A leucine on a short helix stands out at this site on bacterial dUTP diphosphatase, a greasy side chain just past a stretch of arginines, proline and serine. The enzyme hydrolyses dUTP, which helps keep uracil out of DNA.

Target sequence: MTQELSVQFQRLPSNPDLPLPARATPQAAGYDIRSAIEVVQNPGEIRLISTGLIMELPEGMECQVRPRSGLALKYGITLPNSPGTIDPDYRGEVKIIIQNLGSEQVTLIRGERVAQLVFSLLKAPKFRGERT

Starting minibinder, 74 residues: QDEDEFFSKEELETLRKLFKNMSLDNARTLLAGLMSAFGLEGDDKVLELFRGAKSPEELLEKFIEFLEKYNILV

The two are predicted to dock like this:
Amino acid sequence: MTQELSVQFQRLPSNPDLPLPARATPQAAGYDIRSAIEVVQNPGEIRLISTGLIMELPEGMECQVRPRSGLALKYGITLPNSPGTIDPDYRGEVKIIIQNLGSEQVTLIRGERVAQLVFSLLKAPKFRGERT
Amino acid sequence: QDEDEFFSKEELETLRKLFKNMSLDNARTLLAGLMSAFGLEGDDKVLELFRGAKSPEELLEKFIEFLEKYNILV
């Protein structure tokens, strides 16, 4: 029997209802995560988007936060820290850092898919030697 | 047909308008984010495309050509 890896989510009060991150197809690499807030974002602004979710990764798994191409193509929205890494021991709310690189104000509504999560197994290299 | 292009006519107009009003540095940052969204960050051939462009418009055209060459859906 092959043991299945699982990722647990806890809902905060700000997100009792939005769909959990999901793939568009079974073969898609990314799971779309949704904003729990509405935000109006001016050109150049960097905002921290609450998702209302706490994610519990199994040991040895990492999660990267990557932009969604749809937001980038339509609005010029990117993740300035992309790809961001969520460590397996992080137990805070998943928050998405976004920046409006466009020239116009953008409104992101609550429930809009604002990033994708990509999961992979973690390799922890050992560092050797420092030269002095 | 024209409506069967990799980007719709509306999407291309939106992209051109977006890039027209963007600094080259911001355009590079936006396209780097798009490459990350497609899992293509770190490809040397892709990185060379970005370095060669001298304007946001040229950068966008090179990006569109790249997507068409590699048949990547957006």
């Amino acid at each position: 029997m092959t043991q299945e890896l699982s990722v647990q989510f806890q809902r905060l009060p700000s997100n009792p209802d939005l769909p959990l991150p999901a793939r568009a197809t079974p073969q898609a690499a990314g799971y779309d995560i949704r904003s729990a807030i509405e935000v109006v974002q001016n050109p150049g602004e960097i905002r921290l988007i609450s998702t209302g979710l706490i994610m519990e990764l199994p040991e040895g798994m990492e999660c990267q936060v990557r932009p969604r191409s749809g937001l980038a193509l339509k609005y010029g929205i990117t993740l300035p820290n992309s790809p961001g890494t969520i460590d397996p021991d992080y137990r805070g709310e998943v928050k998405i850092i976004i920046q409006n690189l466009g020239s116009e104000q953008v409104t992101l509504i609550r429930g809009e898919r604002v990033a994708q999560l990509v999961f992979s197994l973690l390799k922890a290299p050992k560092f050797r030697g420092e030269r002095t | 047909q024209d409506e069967d292009e990799f980007f719709s006519k509306e999407e291309l107009e939106t992209l051109r308008k977006l890039f027209k009003n963007m600094s080259l540095d911001n355009a590079r940052t936006l396209l780097a984010g798009l490459m990350s969204a497609f899992g293509l960050e770190g490809d040397d051939k892709v990185l060379e495309l970005f370095r060669g462009a001298k304007s946001p418009e040229e950068l966008l055209e090179k990006f569109i050509e790249f997507l068409e060459k590699y048949n990547i859906l957006v």

All structures and changes in binding described here are computed predictions, not experimental observations. Each design makes one or more swaps in the baseline, meaning the best binder up to that point, and is compared with it. Swaps are always in the binder.

The first design, N21I in helix 1, is predicted to bind worse than the starting binder. It trades a polar amide for a branched hydrocarbon, but neither version can be placed reliably on the target, so contacts offer no explanation. The binder keeps Asn21.

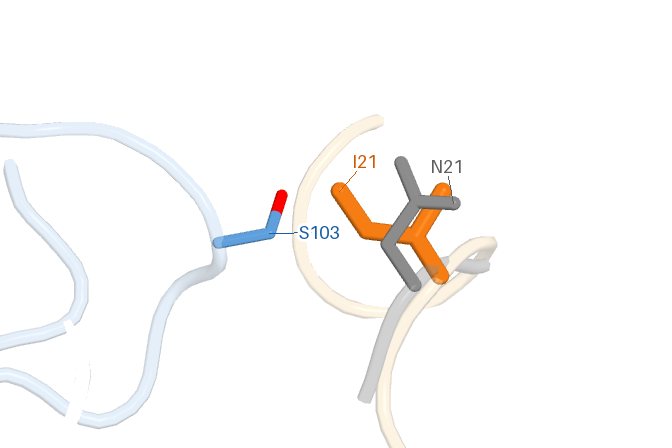
The N21I swap, with the old side chain in gray, the new one in orange and target Ser103 in blue. Each close-up shows one of several predicted models, with close polar atoms joined by dashes; the text counts only contacts that most of the models share.

K69E, a charge reversal in helix 4, leaves predicted binding about where it was. The binder's position on the target is uncertain with either lysine or glutamate, and the starting sequence remains the baseline.

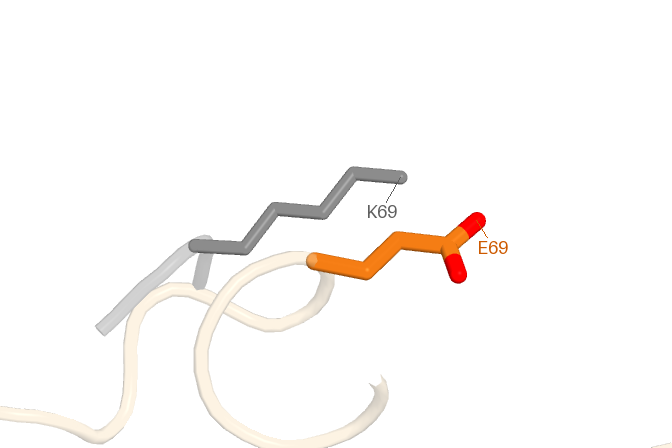
The K69E swap, with no target residue near enough to show.

F7I, in the loop ahead of helix 1, is predicted to boost binding greatly. With Phe7 the binder has no dependable placement; with Ile7 it has one, and the new side chain rests against target Leu73. Both residues are hydrophobic, so the difference may be one of shape, with a compact, branched side chain fitting against the leucine more easily than a flat ring. This design becomes the baseline.

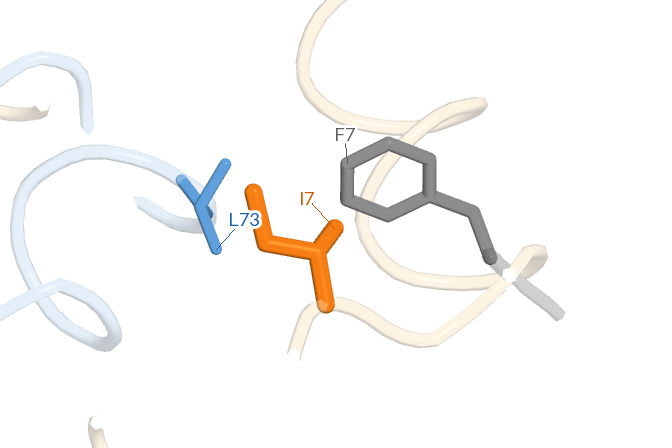
The F7I swap beside target Leu73, with the old binder superimposed on the new pose.

E3H, in the same loop, makes no real difference to predicted binding. Glutamate and histidine both only graze target Thr25, which suggests that the negative charge at this position contributes little. The swap is not kept.

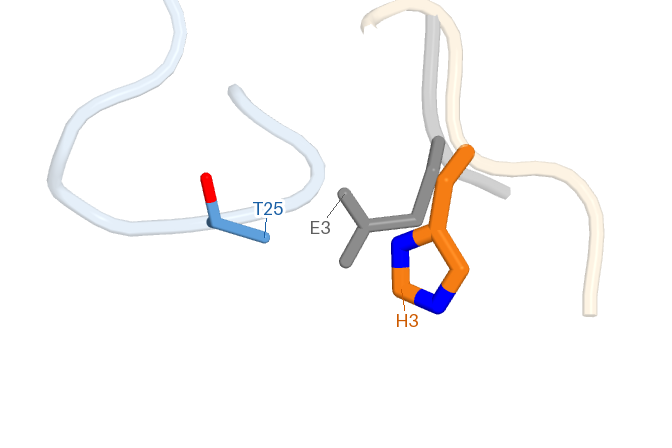
The E3H swap beside target Thr25.

With T29A in helix 2, the design is predicted to bind about as well as the baseline. Binder Thr29 lies against target Leu101, whereas the shorter alanine only just reaches that leucine and target Thr78. Elsewhere, binder Glu41 gains packing against target Pro83. The loss and gain may offset each other, or both may be minor. Thr29 stays.

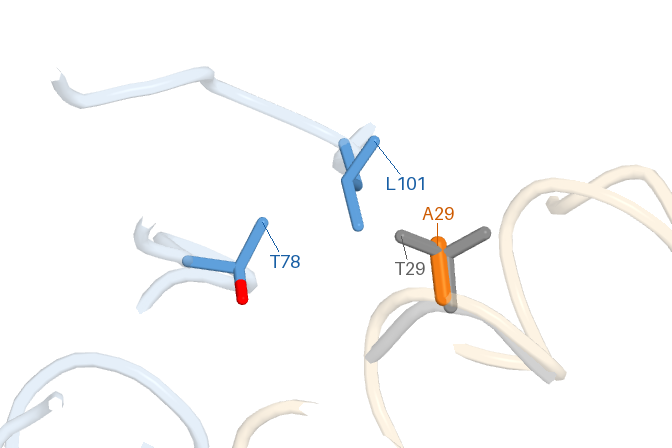
The T29A swap with target Thr78 and Leu101.

S36V, further along helix 2, gives a better predicted binder. Binder Ser36 makes a backbone hydrogen bond to target Arg66, sits against target Pro67 and hydrogen bonds to target Ser82. Valine keeps the backbone bond, gives up the bond to Ser82, and nestles among the target's Arg66, Pro67, Ser82 and Pro83. Proline rings and the stem of an arginine offer nonpolar surface, and covering it is probably worth more than the lost polar contact. Val36 joins Ile7 in the baseline.

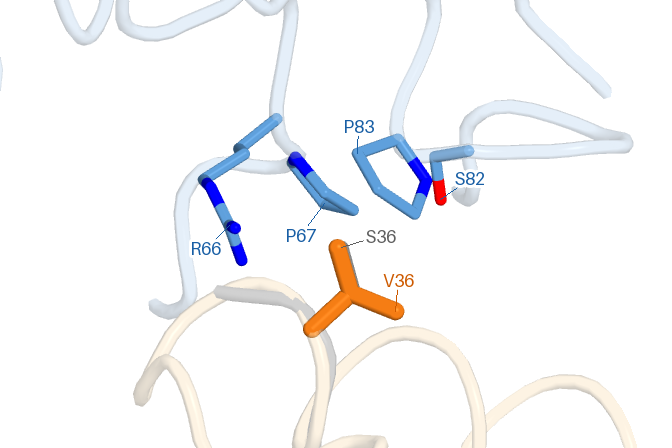
The S36V swap among target Arg66, Pro67, Ser82 and Pro83.

E61K reverses a charge in helix 4 and has little effect on predicted binding. Neither side chain keeps up any contact with the target, which fits a position outside the interface. The baseline is unchanged.

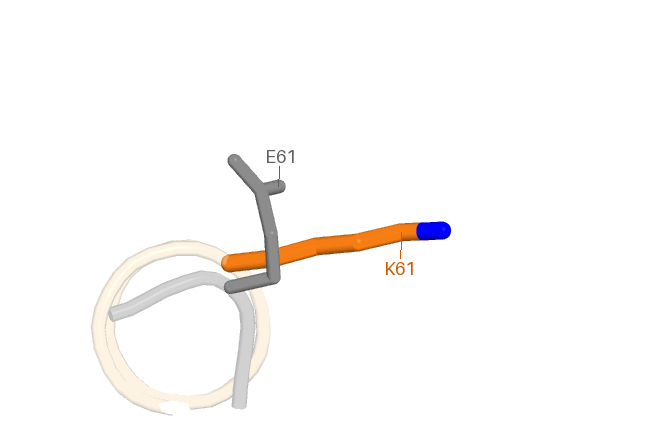
The E61K swap, with no target residue close enough to appear.

E3N is likewise predicted to bind much like the baseline. Asparagine brushes target Thr25, just as glutamate does. Its neighbours in the binder loop do gain contacts: Asp2 forms a salt bridge with target Arg113, and Asp4 both packs and pairs its charge with target Arg68. These bring no evident benefit, perhaps because salt bridges on a loop must compete with water. The baseline retains Glu3.

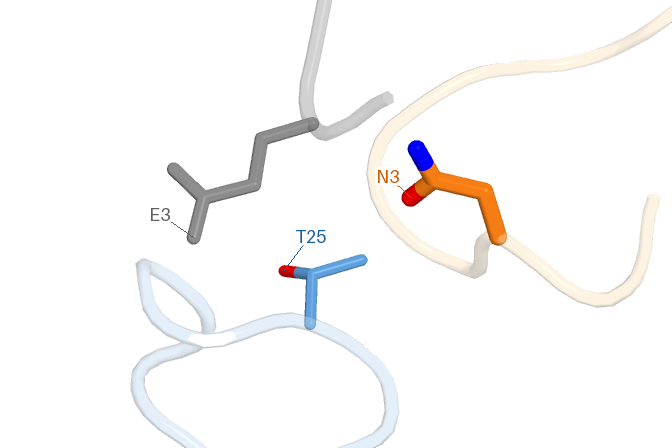
The E3N swap near target Thr25, with the old binder overlaid on the new pose.

Combining E3R in the loop with A37D in helix 2 is predicted to destabilize the complex severely. Binder Arg3 loses the faint touch that glutamate has on target Thr25. Binder Ala37 fits against target Pro67 and Ser69 and makes a backbone hydrogen bond to target Gln116. Aspartate instead hydrogen bonds to Gln116 and to Ser69, including its backbone, while the alanine's packing disappears and binder Phe38 comes away from Ser69. The swaps are not tested separately, but position 3 has tolerated other residues, so suspicion falls on Asp37: burying a carboxylate may cost more than its hydrogen bonds repay. Both swaps are dropped.

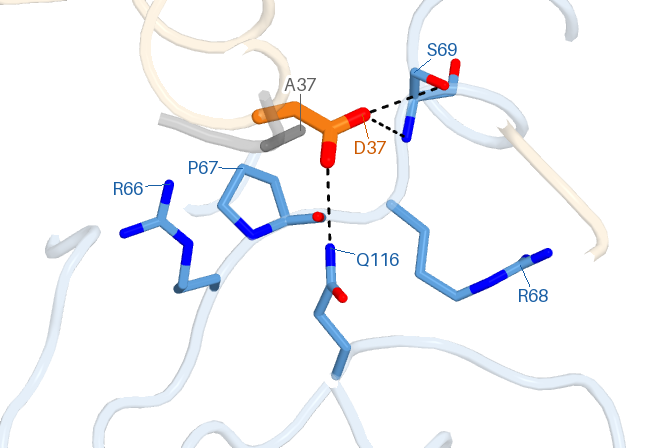
The A37D swap with target Arg66, Pro67, Arg68, Ser69 and Gln116.

E3N together with T14N in helix 1 is predicted to stabilize the complex. Binder Asn3 has no lasting target contact here, where Glu3 grazes target Thr25. Binder Thr14 leans on target Lys74, while Asn14 only skims target Leu73. Since E3N alone is neutral on this same baseline, the gain probably comes from T14N or from the pairing, though these lighter contacts do not explain it. Both swaps are carried forward.

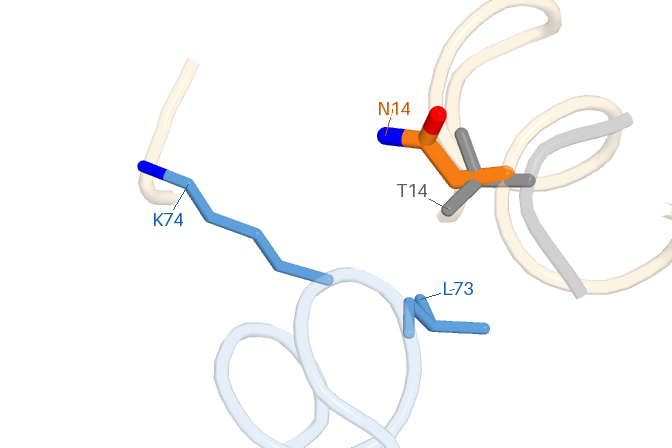
The T14N swap beside target Leu73 and Lys74.

L47R in helix 3 neither boosts nor diminishes predicted binding appreciably. Going from a hydrophobic side chain to a charged one is a big chemical step, but neither engages the target consistently. The binder keeps Leu47.

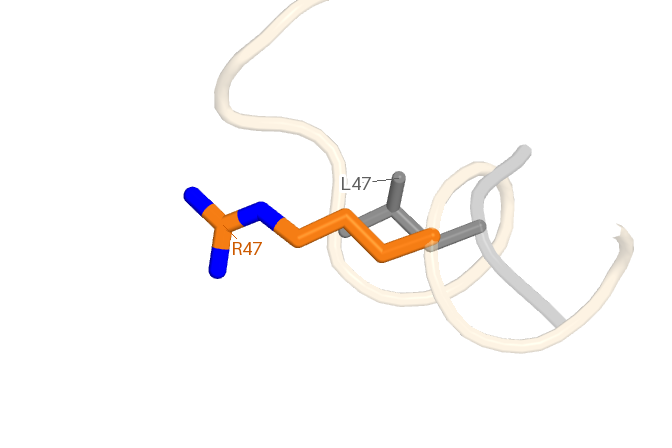
The L47R swap, with no target residue within drawing range.

E11Y in helix 1 makes a poorer predicted binder. Binder Glu11 lies against target Leu73, presumably through the nonpolar stem of its side chain, and tyrosine holds no steady contact with the target. A stiff aromatic ring may be unable to settle where the slim, flexible glutamate does. Glu11 remains.

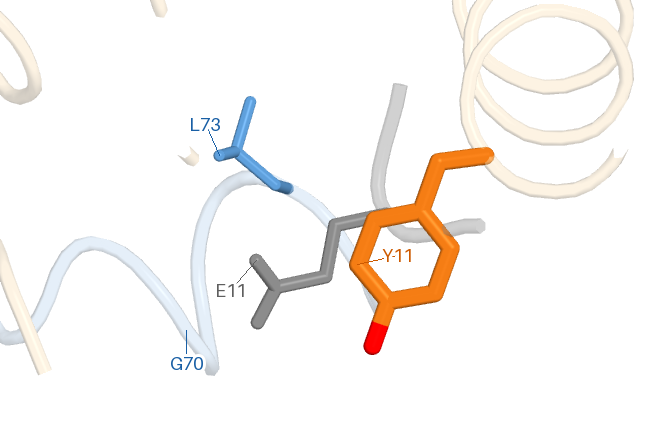
The E11Y swap with target Gly70 and Leu73.

A design carrying both V36Y and A37Y in helix 2 is predicted to bind far worse. Binder Tyr36 still touches target Pro67 and Pro83, but lacks valine's packing against target Arg66 and Ser82 and its backbone hydrogen bond to Arg66. Binder Tyr37 lies against target Arg68, Ser69 and Gln116, without alanine's contact with Pro67 or its backbone bond to Gln116. In addition, binder Phe38 leaves Ser69, and binder Glu41 loses its salt bridge with Arg66. The rings probably prop the helix away from the target, although the blame cannot be divided between them. Neither is kept.

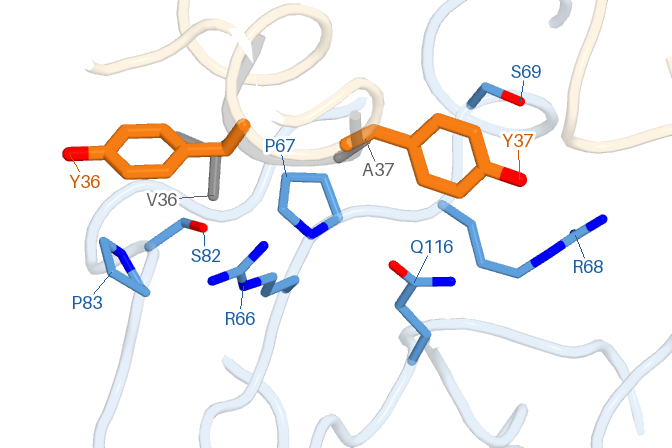
The V36Y and A37Y swaps with target Arg66, Pro67, Arg68, Ser69, Ser82, Pro83 and Gln116.

A37L on its own is predicted to diminish binding sharply. Like alanine, leucine touches target Pro67 and Ser69, but the backbone hydrogen bond to target Gln116 is gone. The damage spreads along the binder: Val36 no longer rests on target Arg66, Phe38 parts from Ser69, and Glu41 loses its salt bridge to Arg66. Acidic, aromatic and aliphatic replacements for Ala37 all appear in much poorer predicted binders, so size is the likely common cause, though only leucine is tested alone. Ala37 stays.

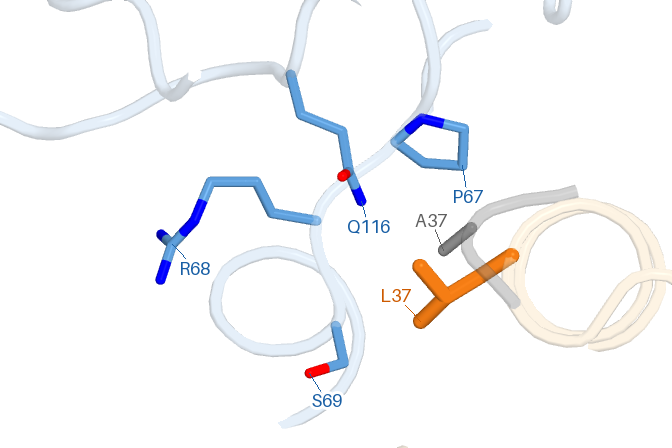
The A37L swap with target Pro67, Arg68, Ser69 and Gln116.

N21L in helix 1 leaves predicted binding essentially level. Leucine sits against target Ser103, which asparagine hardly reaches, but a small polar loop residue probably offers it little nonpolar surface to bury. The swap is set aside.

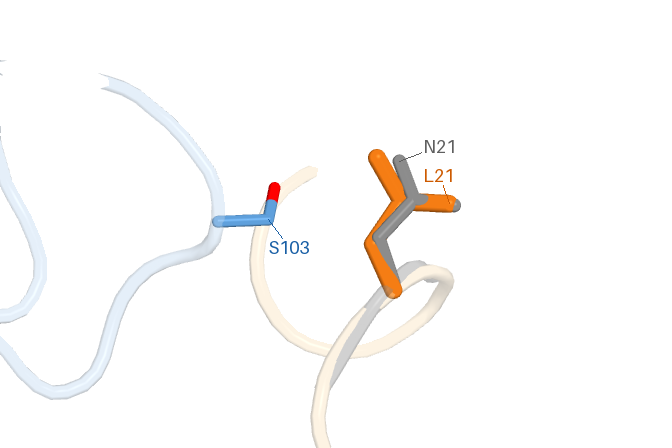
The N21L swap beside target Ser103.

E5D, in the N-terminal loop, is about as good a predicted binder as the baseline. The side chain keeps its charge and loses a methylene, exchanging glancing contacts with target Gln27 and Ala29 for an equally light one with target Ala28. Little seems to depend on its length, and the binder retains Glu5.

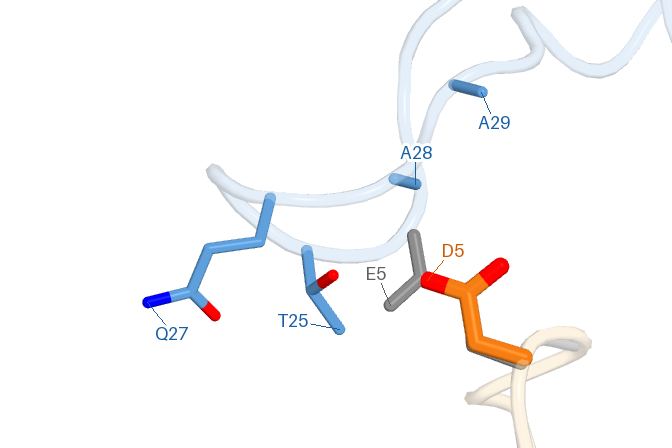
The E5D swap near target Thr25, Gln27, Ala28 and Ala29.

L49A in helix 3 is predicted to bind better than the baseline. Neither leucine nor alanine is in sustained contact with the target, so direct contacts do not account for the gain. A smaller side chain might let the binder's helices settle differently, but that is conjecture. The swap is kept.

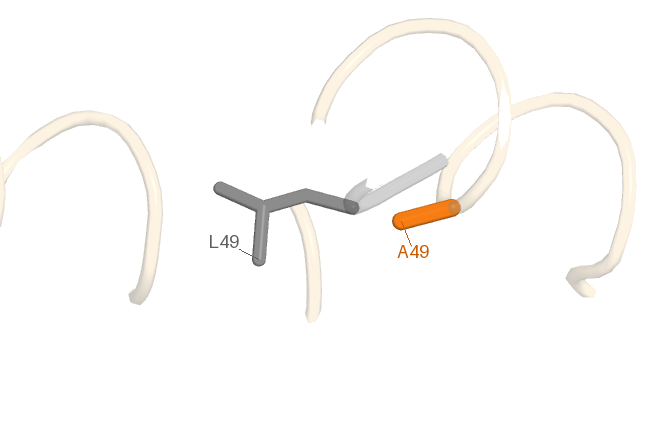
The L49A swap, with the old binder superimposed on the new pose and no target residue near enough to show.

The best design overall carries E3N, F7I, T14N, S36V and L49A. It is predicted to bind far better than the starting minibinder, and its interface is modelled with confidence.

Final sequence: QDNDEFISKEELENLRKLFKNMSLDNARTLLAGLMVAFGLEGDDKVLEAFRGAKSPEELLEKFIEFLEKYNILV

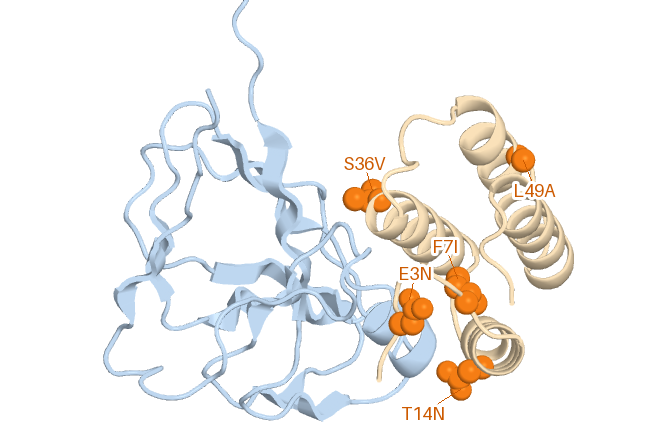
The whole final complex, with the target in pale blue, the binder in pale orange and side chains that differ from the start as orange spheres.

The predictions favor a binder that surrounds target Leu73 with aliphatic surface. In the final model, binder Ile7, Glu11, Leu15 and Leu34 all lie against it, and binder Asn14 now hydrogen bonds to the backbone of target Leu73 and Lys74. Isoleucine is preferred to phenylalanine at position 7 and glutamate to tyrosine at position 11, so aromatic rings look unsuitable at both. Binder Leu18 extends this patch to target Tyr75, while binder Met22, Asn26, Thr29 and Leu30 cover target Leu101. Within that last group, position 29 also accepts alanine.

They also favor a close approach of helix 2 to the target stretch from Arg66 to Ser69. That calls for a compact hydrophobic residue such as valine at binder position 36, against target Pro67 and Pro83, and a very small one, alanine, at position 37. This arrangement preserves the backbone hydrogen bonds to target Arg66 and Gln116, the contact of binder Phe38 with target Ser69, and the salt bridge from binder Glu41 to target Arg66.

At the edge of the site, binder Asp2 and Asp4 pair with target Arg113 and Arg68, but gaining those salt bridges does not by itself improve predicted binding. Away from the interface, alanine is favored over leucine at binder position 49, while the charge changes at 47 and 61 matter little. The main thing to avoid, according to the predictions, is added bulk at position 37, even when the larger side chain offers new contacts of its own.